# Designing a nanobody against a Bacillota acetyltransferase

The target is [ribosomal protein bS18]-alanine N-acetyltransferase from Bacillota, an enzyme that acetylates the amino terminus of a ribosomal protein.

Target sequence: MTVNMRLMREEDLDAVAEIEKLSFPTPWSRDIYKEELTENKFAHYYVIENNQGVVGFIGAWIIFDEIQVTNFAVLPSERTRGYGHMLFQYLINKALLKGGRLMSLEVRESNVAAQKLYQSFGLKKAGIRKRYYTDNNEDAIVMWVEL

Starting nanobody: QVQLVESGGGSVQAGGSLRLSCAASGNTSSIRLMGWFRQAPGKEREGVAALYIVIGKTYYADSVKGRFTVSLDNAKNTVYLQMNSLKPEDTALYYCAAGTMYSRFGELDEQYYDYWGQGTQVTVSA

This is the structural model for those sequences.
């Protein structure tokens, strides 16, 4: 099985929208991703693909030395194959090349699996944003690391 | 610490225009997101418009799209809200707010804003 990571392209957006729909209760539309790819010069989105196609993606806004992870998902049927770890490492490597140094993100308090992944990369809890997720008013844990 | 001072409120007849200003001072380099909120009597405070400082991307509540424009004068550390085609339902106390994090889920939600101005009154008569 061949695994490849690369920049997200407009041709990926149908697959990305499907992963979004399966992963998030308030998914971004295909048009929002198109705008990120074509209009936001600070946005950097990457995909992971295998012989079945695009199975995950990660995105961030990289502004000077700051990296804000925006979206991160792996197709549910393809989880447990290490793709999440590969994508996150890939983002870190790309962000470092662009001068990024300070990485932050928000994660659901209930999403223990994602929190453990982030901790394995050295991210630490830095705060709480109360009622951050509007679908169920769940708090977000703010996590960050200096790379 | 960041200080925010709104100005430009007043009374106008329906169909008119006003421009609100929000002057930022203090540690303004920490600001990532600027927003305008409003609170009408007896209502909860609601987000109206937001602007990401470096990115330049703007966001608007549906009720004001096409009528309101948020903009930034970097040299003056001042954010503006141009309000055109005003309606009586736009009557409210308008607040400027600043956030120190980039957040794609909270542009119009007050939880993502760390600093607040005192507000400026806008009154739109029929």
């Amino acid at each position: 099985m061949t695994v490849n990571m690369r920049l997200m392209r407009e041709e990926d957006l149908d697959a990305v929208a499907e992963i979004e729909k399966l992963s998030f209760p308030t998914p971004w539309s295909r048009d929002i991703y198109k705008e990120e790819l074509t209009e936001n010069k600070f946005a950097h989105y990457y995909v992971i693909e295998n012989n079945q196609g695009v199975v995950g993606f990660i995105g961030a806004w990289i502004i000077f030395d700051e990296i804000q992870v925006t979206n991160f998902a792996v197709l549910p049927s393809e989880r447990t194959r290490g793709y999440g770890h590969m994508l996150f490492q890939y983002l870190i490597n790309k962000a470092l090349l662009k001068g990024g140094r300070l990485m932050s993100l928000e994660v659901r308090e209930s999403n223990v699996a994602a929190q453990k992944l982030y901790q394995s990369f050295g991210l630490k809890k830095a705060g709480i944003r109360k009622r951050y997720y509007t679908d169920n008013n769940e708090d977000a844990i703010v996590m960050w690391v200096e790379l | 610490q960041v200080q925010l001072v709104e100005s430009g409120g007043g009374s106008v007849q329906a169909g008119g225009s006003l421009r609100l200003s929000c002057a930022a001072s203090g540690n303004t380099s920490s600001i990532r997101l600027m927003g305008w909120f409003r609170q009408a009597p007896g209502k909860e405070r609601e987000g109206v418009a937001a602007l990401y400082i470096v990115i330049g991307k703007t966001y608007y509540a549906d009720s004001v799209k096409g009528r309101f424009t948020v903009s930034l004068d970097n040299a003056k550390n001042t954010v503006y809200l141009q309000m055109n085609s005003l309606k009586p339902e736009d009557t409210a106390l308008y607040y400027c707010a600043a956030g120190t994090m980039y957040s794609r889920f909270g542009e119009l939600d007050e939880q993502y804003y760390d600093y607040w101005g005192q507000g400026t009154q806008v009154t739109v008569s029929a």

The site spans a helix bearing Glu35 and Glu36, strands carrying Trp61, Ile63 and Glu66, and loops that include Trp28 and Tyr132. Both chains are numbered sequentially, without an antibody numbering scheme. Every structure here, and every gain, loss or tie, is a computed estimate rather than a measurement.

Each variant is compared with the parent, the best design so far. Mutations are always in the nanobody, whose binding loops are CDR1, CDR2 and CDR3. The starting design has no reliably modelled position on the target.

## The loops facing Trp61 and Tyr132

What happens when CDR3 takes Ser103 to Gly and Asp109 to Asn? The variant ranks higher and becomes the parent. A defined pose emerges, with Gly103 grazing the target's Trp61 and Tyr132, and Asn109 brushing its Thr134. Such light contacts explain little. Glycine's flexibility or the removal of a negative charge may help, but the two cannot be separated.

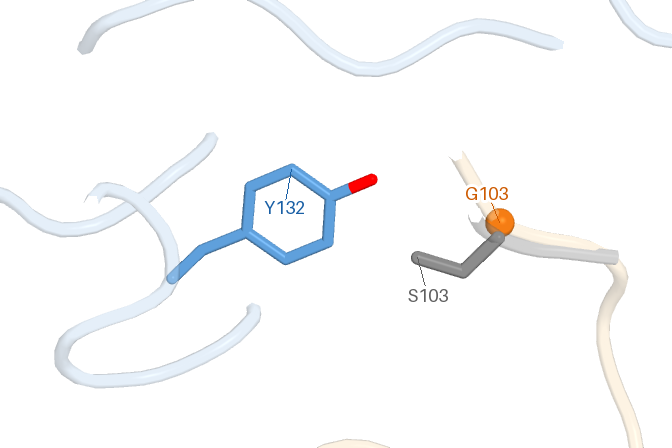
Ser103 to Gly near the target's Tyr132, with the old side chain in gray, the new one in orange and target residues in blue. Each close-up shows one of several predicted models, with close polar atoms joined by dashes; only those that persist from model to model count as bonds in the text.

How does Arg32 to Asp in CDR1 fare alongside Gly103 to Leu? Computed binding goes down, and the pose becomes uncertain. Arg32 forms a salt bridge with the target's Glu66, which aspartate would be expected to repel. Leucine also adds bulk where glycine has no side chain, so either mutation could be responsible.

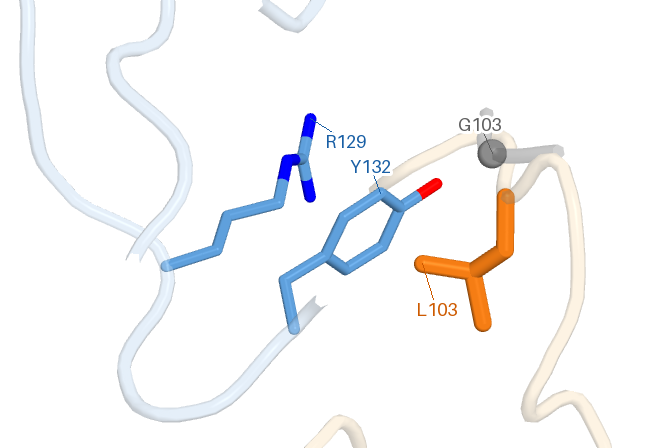
Gly103 to Leu, with the target's Arg129 and Tyr132.

What about Tyr102 to Leu and Arg104 to Leu, both in CDR3? The result is a large predicted loss, with no dependable pose. In the parent, Tyr102 lies against the target's Trp61, Ile63 and Gln68. Arg104 pairs with target Glu20, rests on Trp28 and hydrogen-bonds to Asn71, while its backbone bonds to Tyr132. Leucine offers neither a flat ring nor a charged tip, which probably matters here.

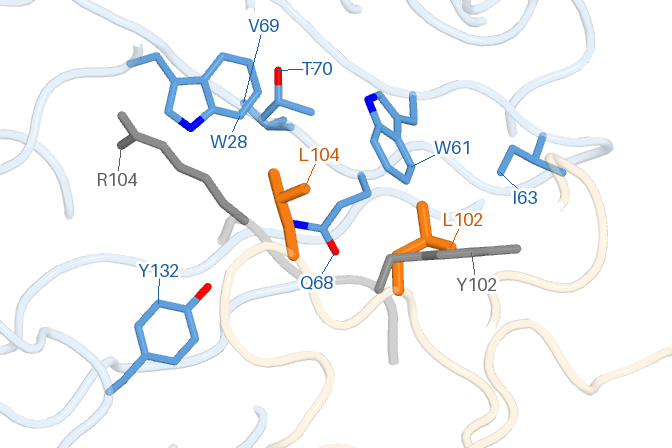
Tyr102 to Leu and Arg104 to Leu amid target residues including Trp28, Trp61, Ile63 and Gln68.

Where does Tyr102 to Ser, combined with Asn109 to Phe, leave the design? It ranks far lower and cannot be placed reliably. Serine is probably too short to cover the target's Trp61 and Ile63, although the large ring introduced near its Thr134 may also interfere.

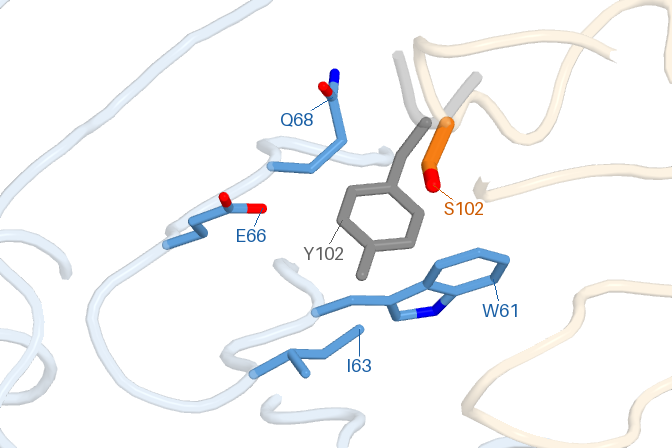
Tyr102 to Ser beside the target's Trp61, Ile63, Glu66 and Gln68.

What does Tyr52 to Gln do on its own in CDR2? It is predicted to weaken binding, and the pose is no longer clear. Tyr52 rests against the target's Trp61. Glutamine is flexible and polar, so the likely cost is losing a broad aromatic surface against the tryptophan.

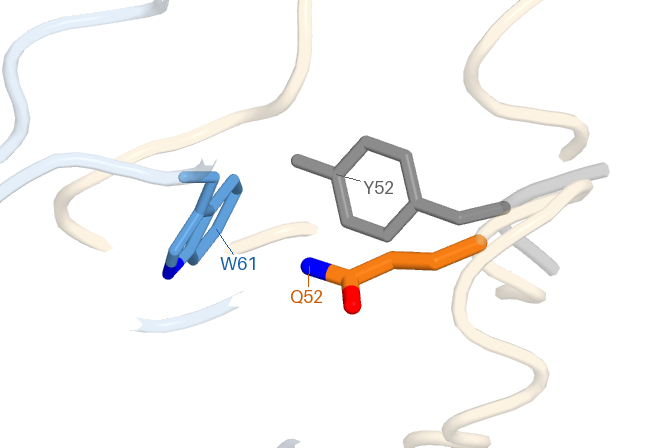
Tyr52 to Gln next to the target's Trp61.

How does CDR3 respond to Tyr102 to Arg, Arg104 to Gly and Tyr112 to Asn together? Computed binding falls sharply, leaving no settled pose. The variant gives up the ring against target Trp61, the salt bridge to Glu20, and the contact between Tyr112 and target Tyr132. Any of these could matter.

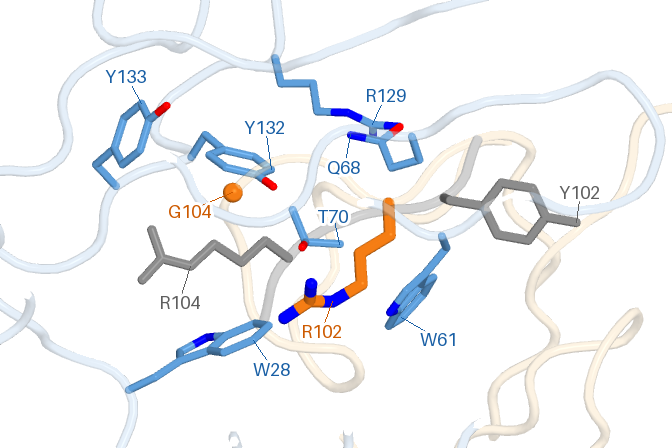
Tyr102 to Arg and Arg104 to Gly, laid onto the parent's pose near the target's Trp28, Trp61, Gln68 and Tyr132.

And if the mutations are Arg32 to Asn, Phe105 to Leu and Tyr112 to Gly? This variant ranks far lower, and its placement is uncertain. The parent uses these positions to bridge to the target's Glu66 and to lean on its Trp28 and Tyr132, respectively. A charge and two rings disappear at once, so no single cause stands out.

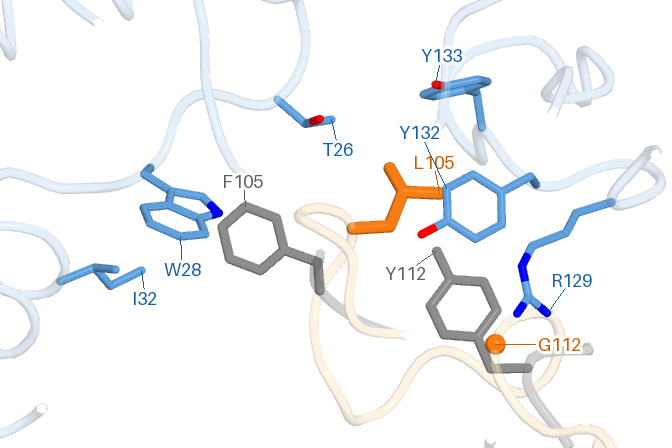
Phe105 to Leu and Tyr112 to Gly, with target residues including Trp28, Ile32 and Tyr132.

## Arg129 and the acidic helix

What follows from Met101 to Tyr in CDR3? It brings a predicted gain and is carried forward. Tyrosine touches the same target residues as methionine, Arg129 and Val142, but its rigid ring may sit better against arginine's flat, charged end. Elsewhere, Arg104 gains a hydrogen bond to the backbone of target Thr26, and Phe105 reaches Trp61 and bonds through its backbone to Trp28. The nanobody's Val54 lets go of target Phe42 and Phe64.

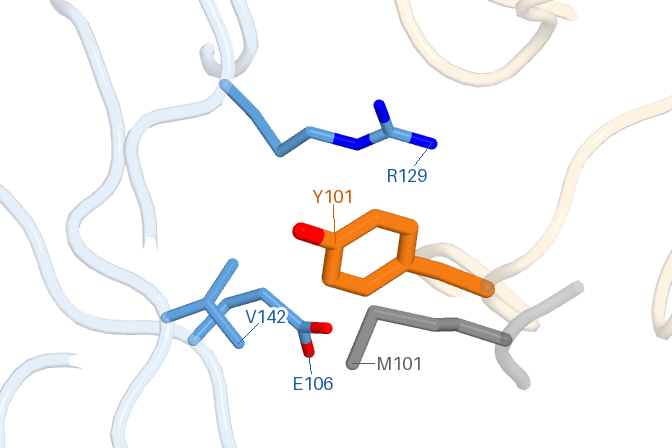
Met101 to Tyr near the target's Glu106, Arg129 and Val142.

What is the effect of Lys57 to Tyr in CDR2, with Gly103 to Ser and Tyr112 to Trp? There is a large predicted loss, and the pose is undefined. Lys57 forms salt bridges with the target's Glu35 and Glu36, which neutral tyrosine cannot replace. The other two mutations add bulk beside target Tyr132 and may contribute.

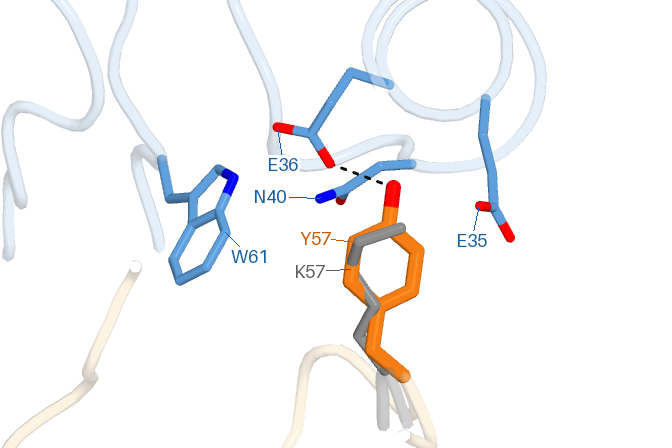
Lys57 to Tyr facing the target's Glu35, Glu36, Asn40 and Trp61.

How does Lys57 to Arg compare with the parent? It is predicted to strengthen binding greatly, and this variant becomes the parent. Arginine keeps the salt bridges to the target's Glu35 and Glu36 and also contacts Asn40. Its broader charged group plausibly spans the acidic patch better.

CDR3 adjusts as well. Tyr101 trades target Val142 for Tyr132, Arg104 trades its hydrogen bond to Asn71 for another to Thr26, and Glu107 bonds to Thr134. The nanobody's Asp114 loses a salt bridge with target Arg129.

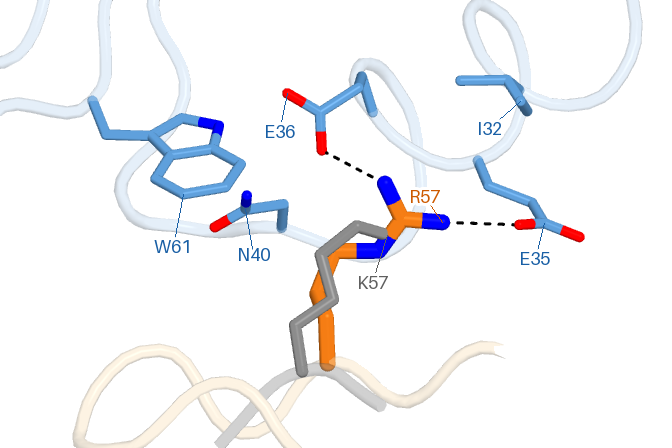
Lys57 to Arg among target residues including Glu35, Glu36 and Asn40.

What comes of combining Arg32 to His, Ile55 to Val and Arg57 to Asn? Computed binding drops steeply, and no clear pose remains. Arg32 only skims target Glu66 in this parent, so the CDR2 mutations are likelier causes. Asparagine removes the charge facing the helix, while valine shortens a side chain nestled against the target's Phe42, Trp61 and Ile63.

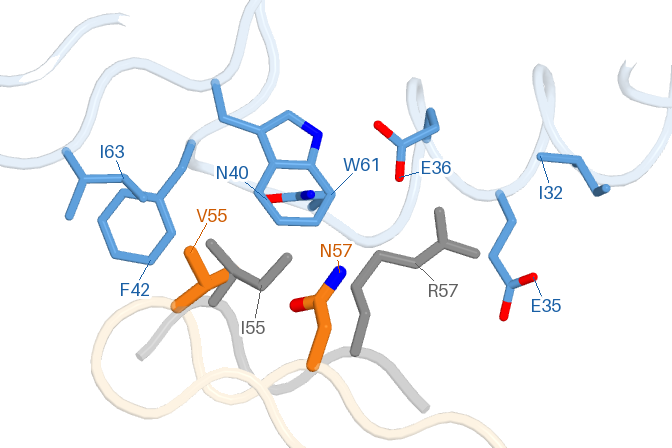
Ile55 to Val and Arg57 to Asn, with target residues including Glu35, Glu36, Phe42, Trp61 and Ile63.

## The Tyr132 loop and neighboring surfaces

Does Gln111 to His in CDR3 make a difference? The ranking is essentially unchanged, so the parent stays. Either side chain lies against the target's Arg131, suggesting some tolerance here. Arg104 exchanges a hydrogen bond to target Thr26 for one to Asn71.

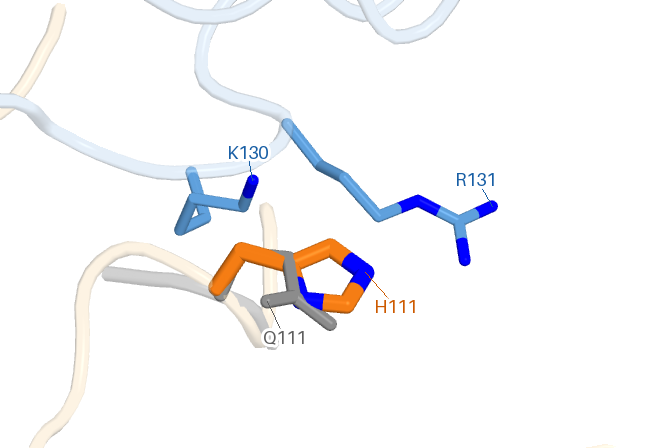
Gln111 to His beside the target's Lys130 and Arg131.

How do Arg57 to Glu, Tyr101 to Phe and Tyr102 to Leu fare together? The variant ranks far lower and lacks a trustworthy pose. Glutamate puts a negative charge where arginine pairs with the target's Glu35 and Glu36, making repulsion likely. Position 101 also loses its hydroxyl near target Arg129 and Tyr132, and position 102 its ring against Trp61 and Ile63.

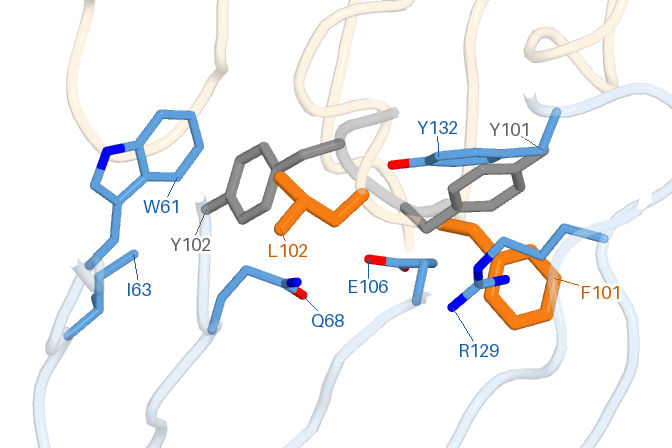
Tyr101 to Phe and Tyr102 to Leu, laid onto the parent's pose near the target's Trp61, Ile63, Arg129 and Tyr132.

What if Gln111 to His is paired with Gly103 to Ala? This gives a large predicted loss, although the pose survives. His111 still meets target Arg131, and Ala103, like glycine, just brushes Tyr132. Tyr102 picks up target Gln68 and Arg104 picks up Trp28, but Arg104 loses its hydrogen bonds to Thr26 and its side-chain contact with Tyr132. Since His111 alone is neutral, alanine is the likelier cause, perhaps by nudging this particular loop arrangement out of place.

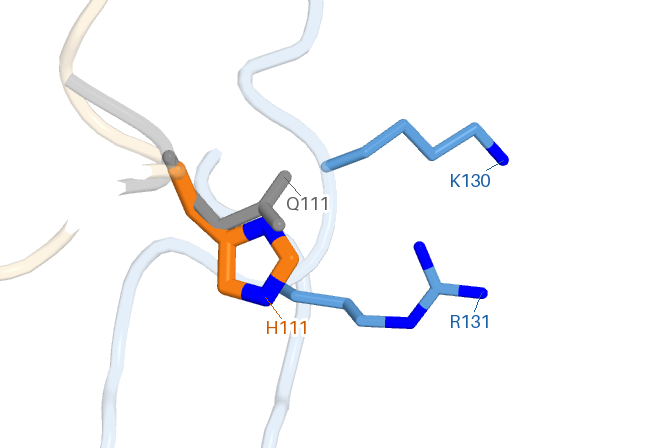
Gln111 to His, with the target's Lys130 and Arg131.

What results from Ile55 to Leu, Glu107 to Trp and Tyr112 to Phe? They are predicted to weaken binding severely, and the pose becomes unreliable. Leucine branches differently from isoleucine against the target's Phe42, Trp61 and Ile63. Tryptophan displaces a glutamate that hydrogen-bonds to target Thr26 and Thr134, and phenylalanine lacks the hydroxyl with which Tyr112 can bond to the backbone of Tyr132. Their individual costs are unknown.

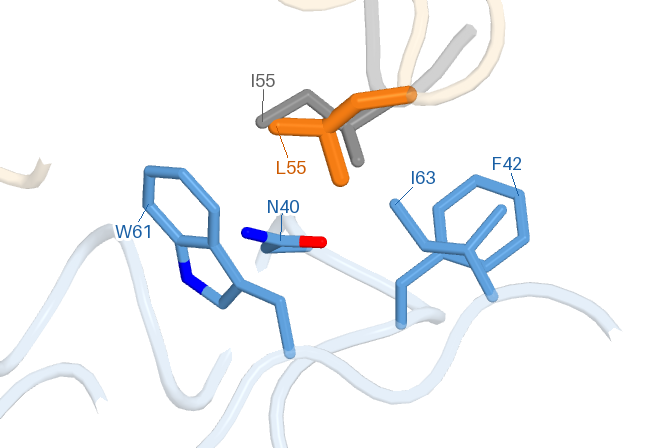
Ile55 to Leu beside the target's Asn40, Phe42, Trp61 and Ile63.

Where do Arg104 to Lys and Phe105 to Met take the design? It ranks far lower, with no firm placement. Arg104 hydrogen-bonds to target Thr26 and lies along Tyr132, while Phe105 sits among Trp28, Ile32 and Trp61. Charge and hydrophobicity are preserved, so shape or hydrogen-bond geometry probably matters at one or both positions.

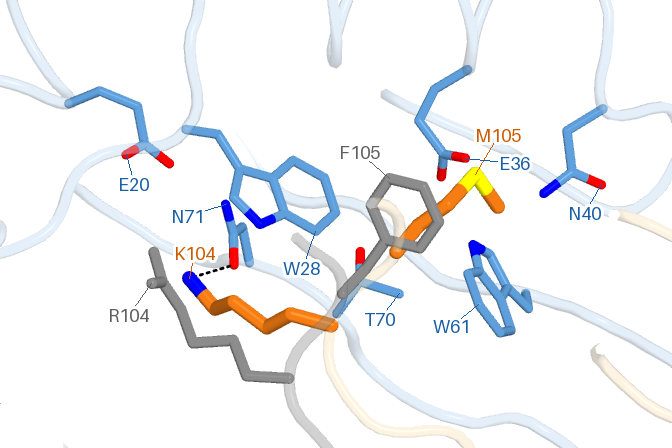
Arg104 to Lys and Phe105 to Met, with target residues including Glu20, Trp28, Glu36 and Trp61.

What happens with Tyr112 to Asn alone? Computed binding goes down sharply, and the pose is lost. Tyr112 both rests against the target's Tyr132 and hydrogen-bonds to its backbone. Asparagine can form hydrogen bonds but probably lacks the reach and surface to do both jobs.

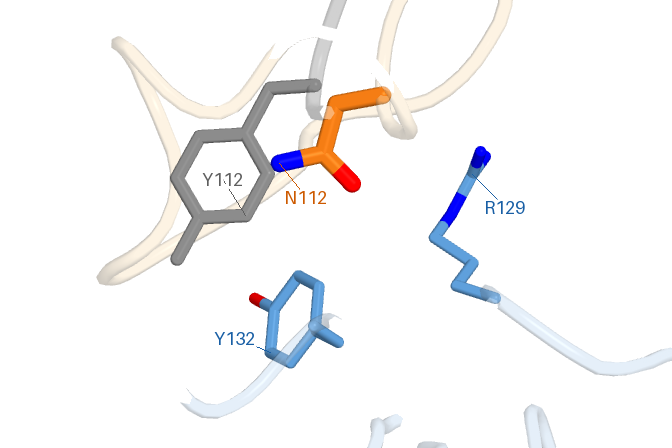
Tyr112 to Asn near the target's Arg129 and Tyr132.

How does CDR3 take Gly99 to Arg, Gly103 to Ala and Phe105 to Ile together? The variant ranks higher and is kept. The pose shifts: Ile105 meets the target's Tyr132, whereas phenylalanine sat by Trp28, Ile32 and Trp61. Ala103 lightly touches target Trp61, Gln68, Glu106 and Tyr132. Position 99 has no lasting target contact before or after.

Val54 regains target Phe42 and Phe64. Arg57 lies closer along Glu35 but loses its salt bridge to Glu36, and Arg104 releases Thr26. No mutation can be credited alone, though the shifted pose may explain why alanine is now tolerated.

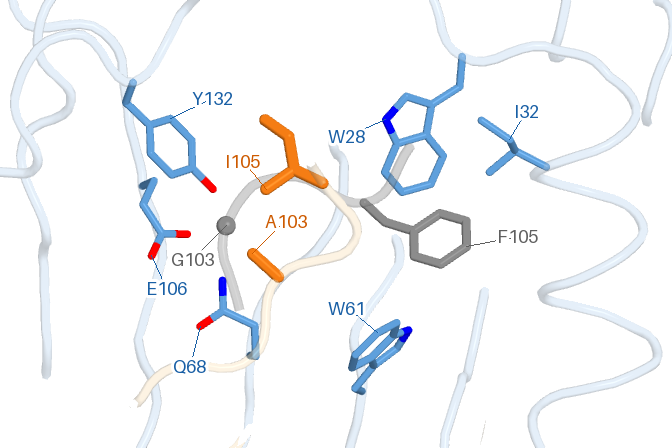
Phe105 to Ile and Gly103 to Ala amid the target's Trp28, Ile32, Trp61, Gln68, Glu106 and Tyr132.

## What this target asks of a binder

That last variant is the best overall. It ranks far above the start and has a confidently modelled interface, carrying Arg57, Arg99, Tyr101, Ala103, Ile105 and Asn109 as its mutations.

Final nanobody: QVQLVESGGGSVQAGGSLRLSCAASGNTSSIRLMGWFRQAPGKEREGVAALYIVIGRTYYADSVKGRFTVSLDNAKNTVYLQMNSLKPEDTALYYCAARTYYARIGELNEQYYDYWGQGTQVTVSA

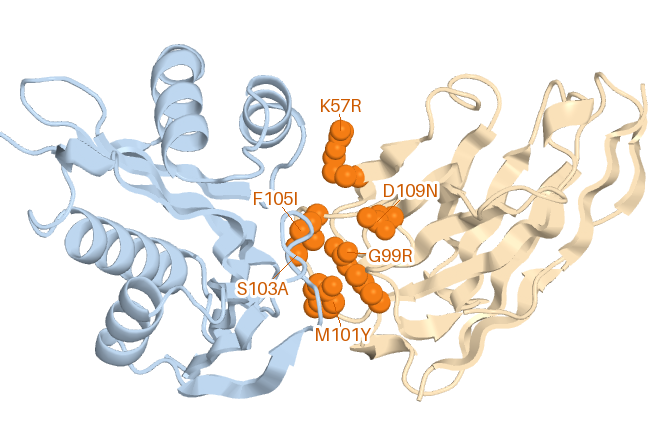
The final complex, with the target in pale blue, the nanobody in pale orange and side chains that differ from the start as orange spheres.

The predictions favor positive charge opposite the target's acidic residues. Arg57, clearly preferred to lysine, ends up bridging to Glu35 and Glu39. Arg104 pairs with Glu35 and Glu36 while lying against Trp28 and Trp61, and Arg32 pairs with Glu66. The nanobody's Tyr59 adds a hydrogen bond to Glu35.

They also favor aromatic and branched hydrophobic side chains over the target's Phe42, Trp61, Ile63 and Phe64, a patch covered by Tyr52, Val54, Ile55 and Tyr102. Around target Tyr132, the preferred arrangement has Tyr101 also touching Arg129, Ile105 alongside, and Tyr112 supplying both a ring and a hydrogen bond. Position 111 accepts glutamine or histidine, while position 103 seems to need a small residue, with the choice depending on its neighbors.

The predictions argue most directly against trading Tyr52 or Tyr112 for smaller polar residues. On evidence from combined mutations, they also discourage removing or reversing the charges at 32, 57 and 104, losing the ring at 102, and assuming that a chemically similar side chain will fit.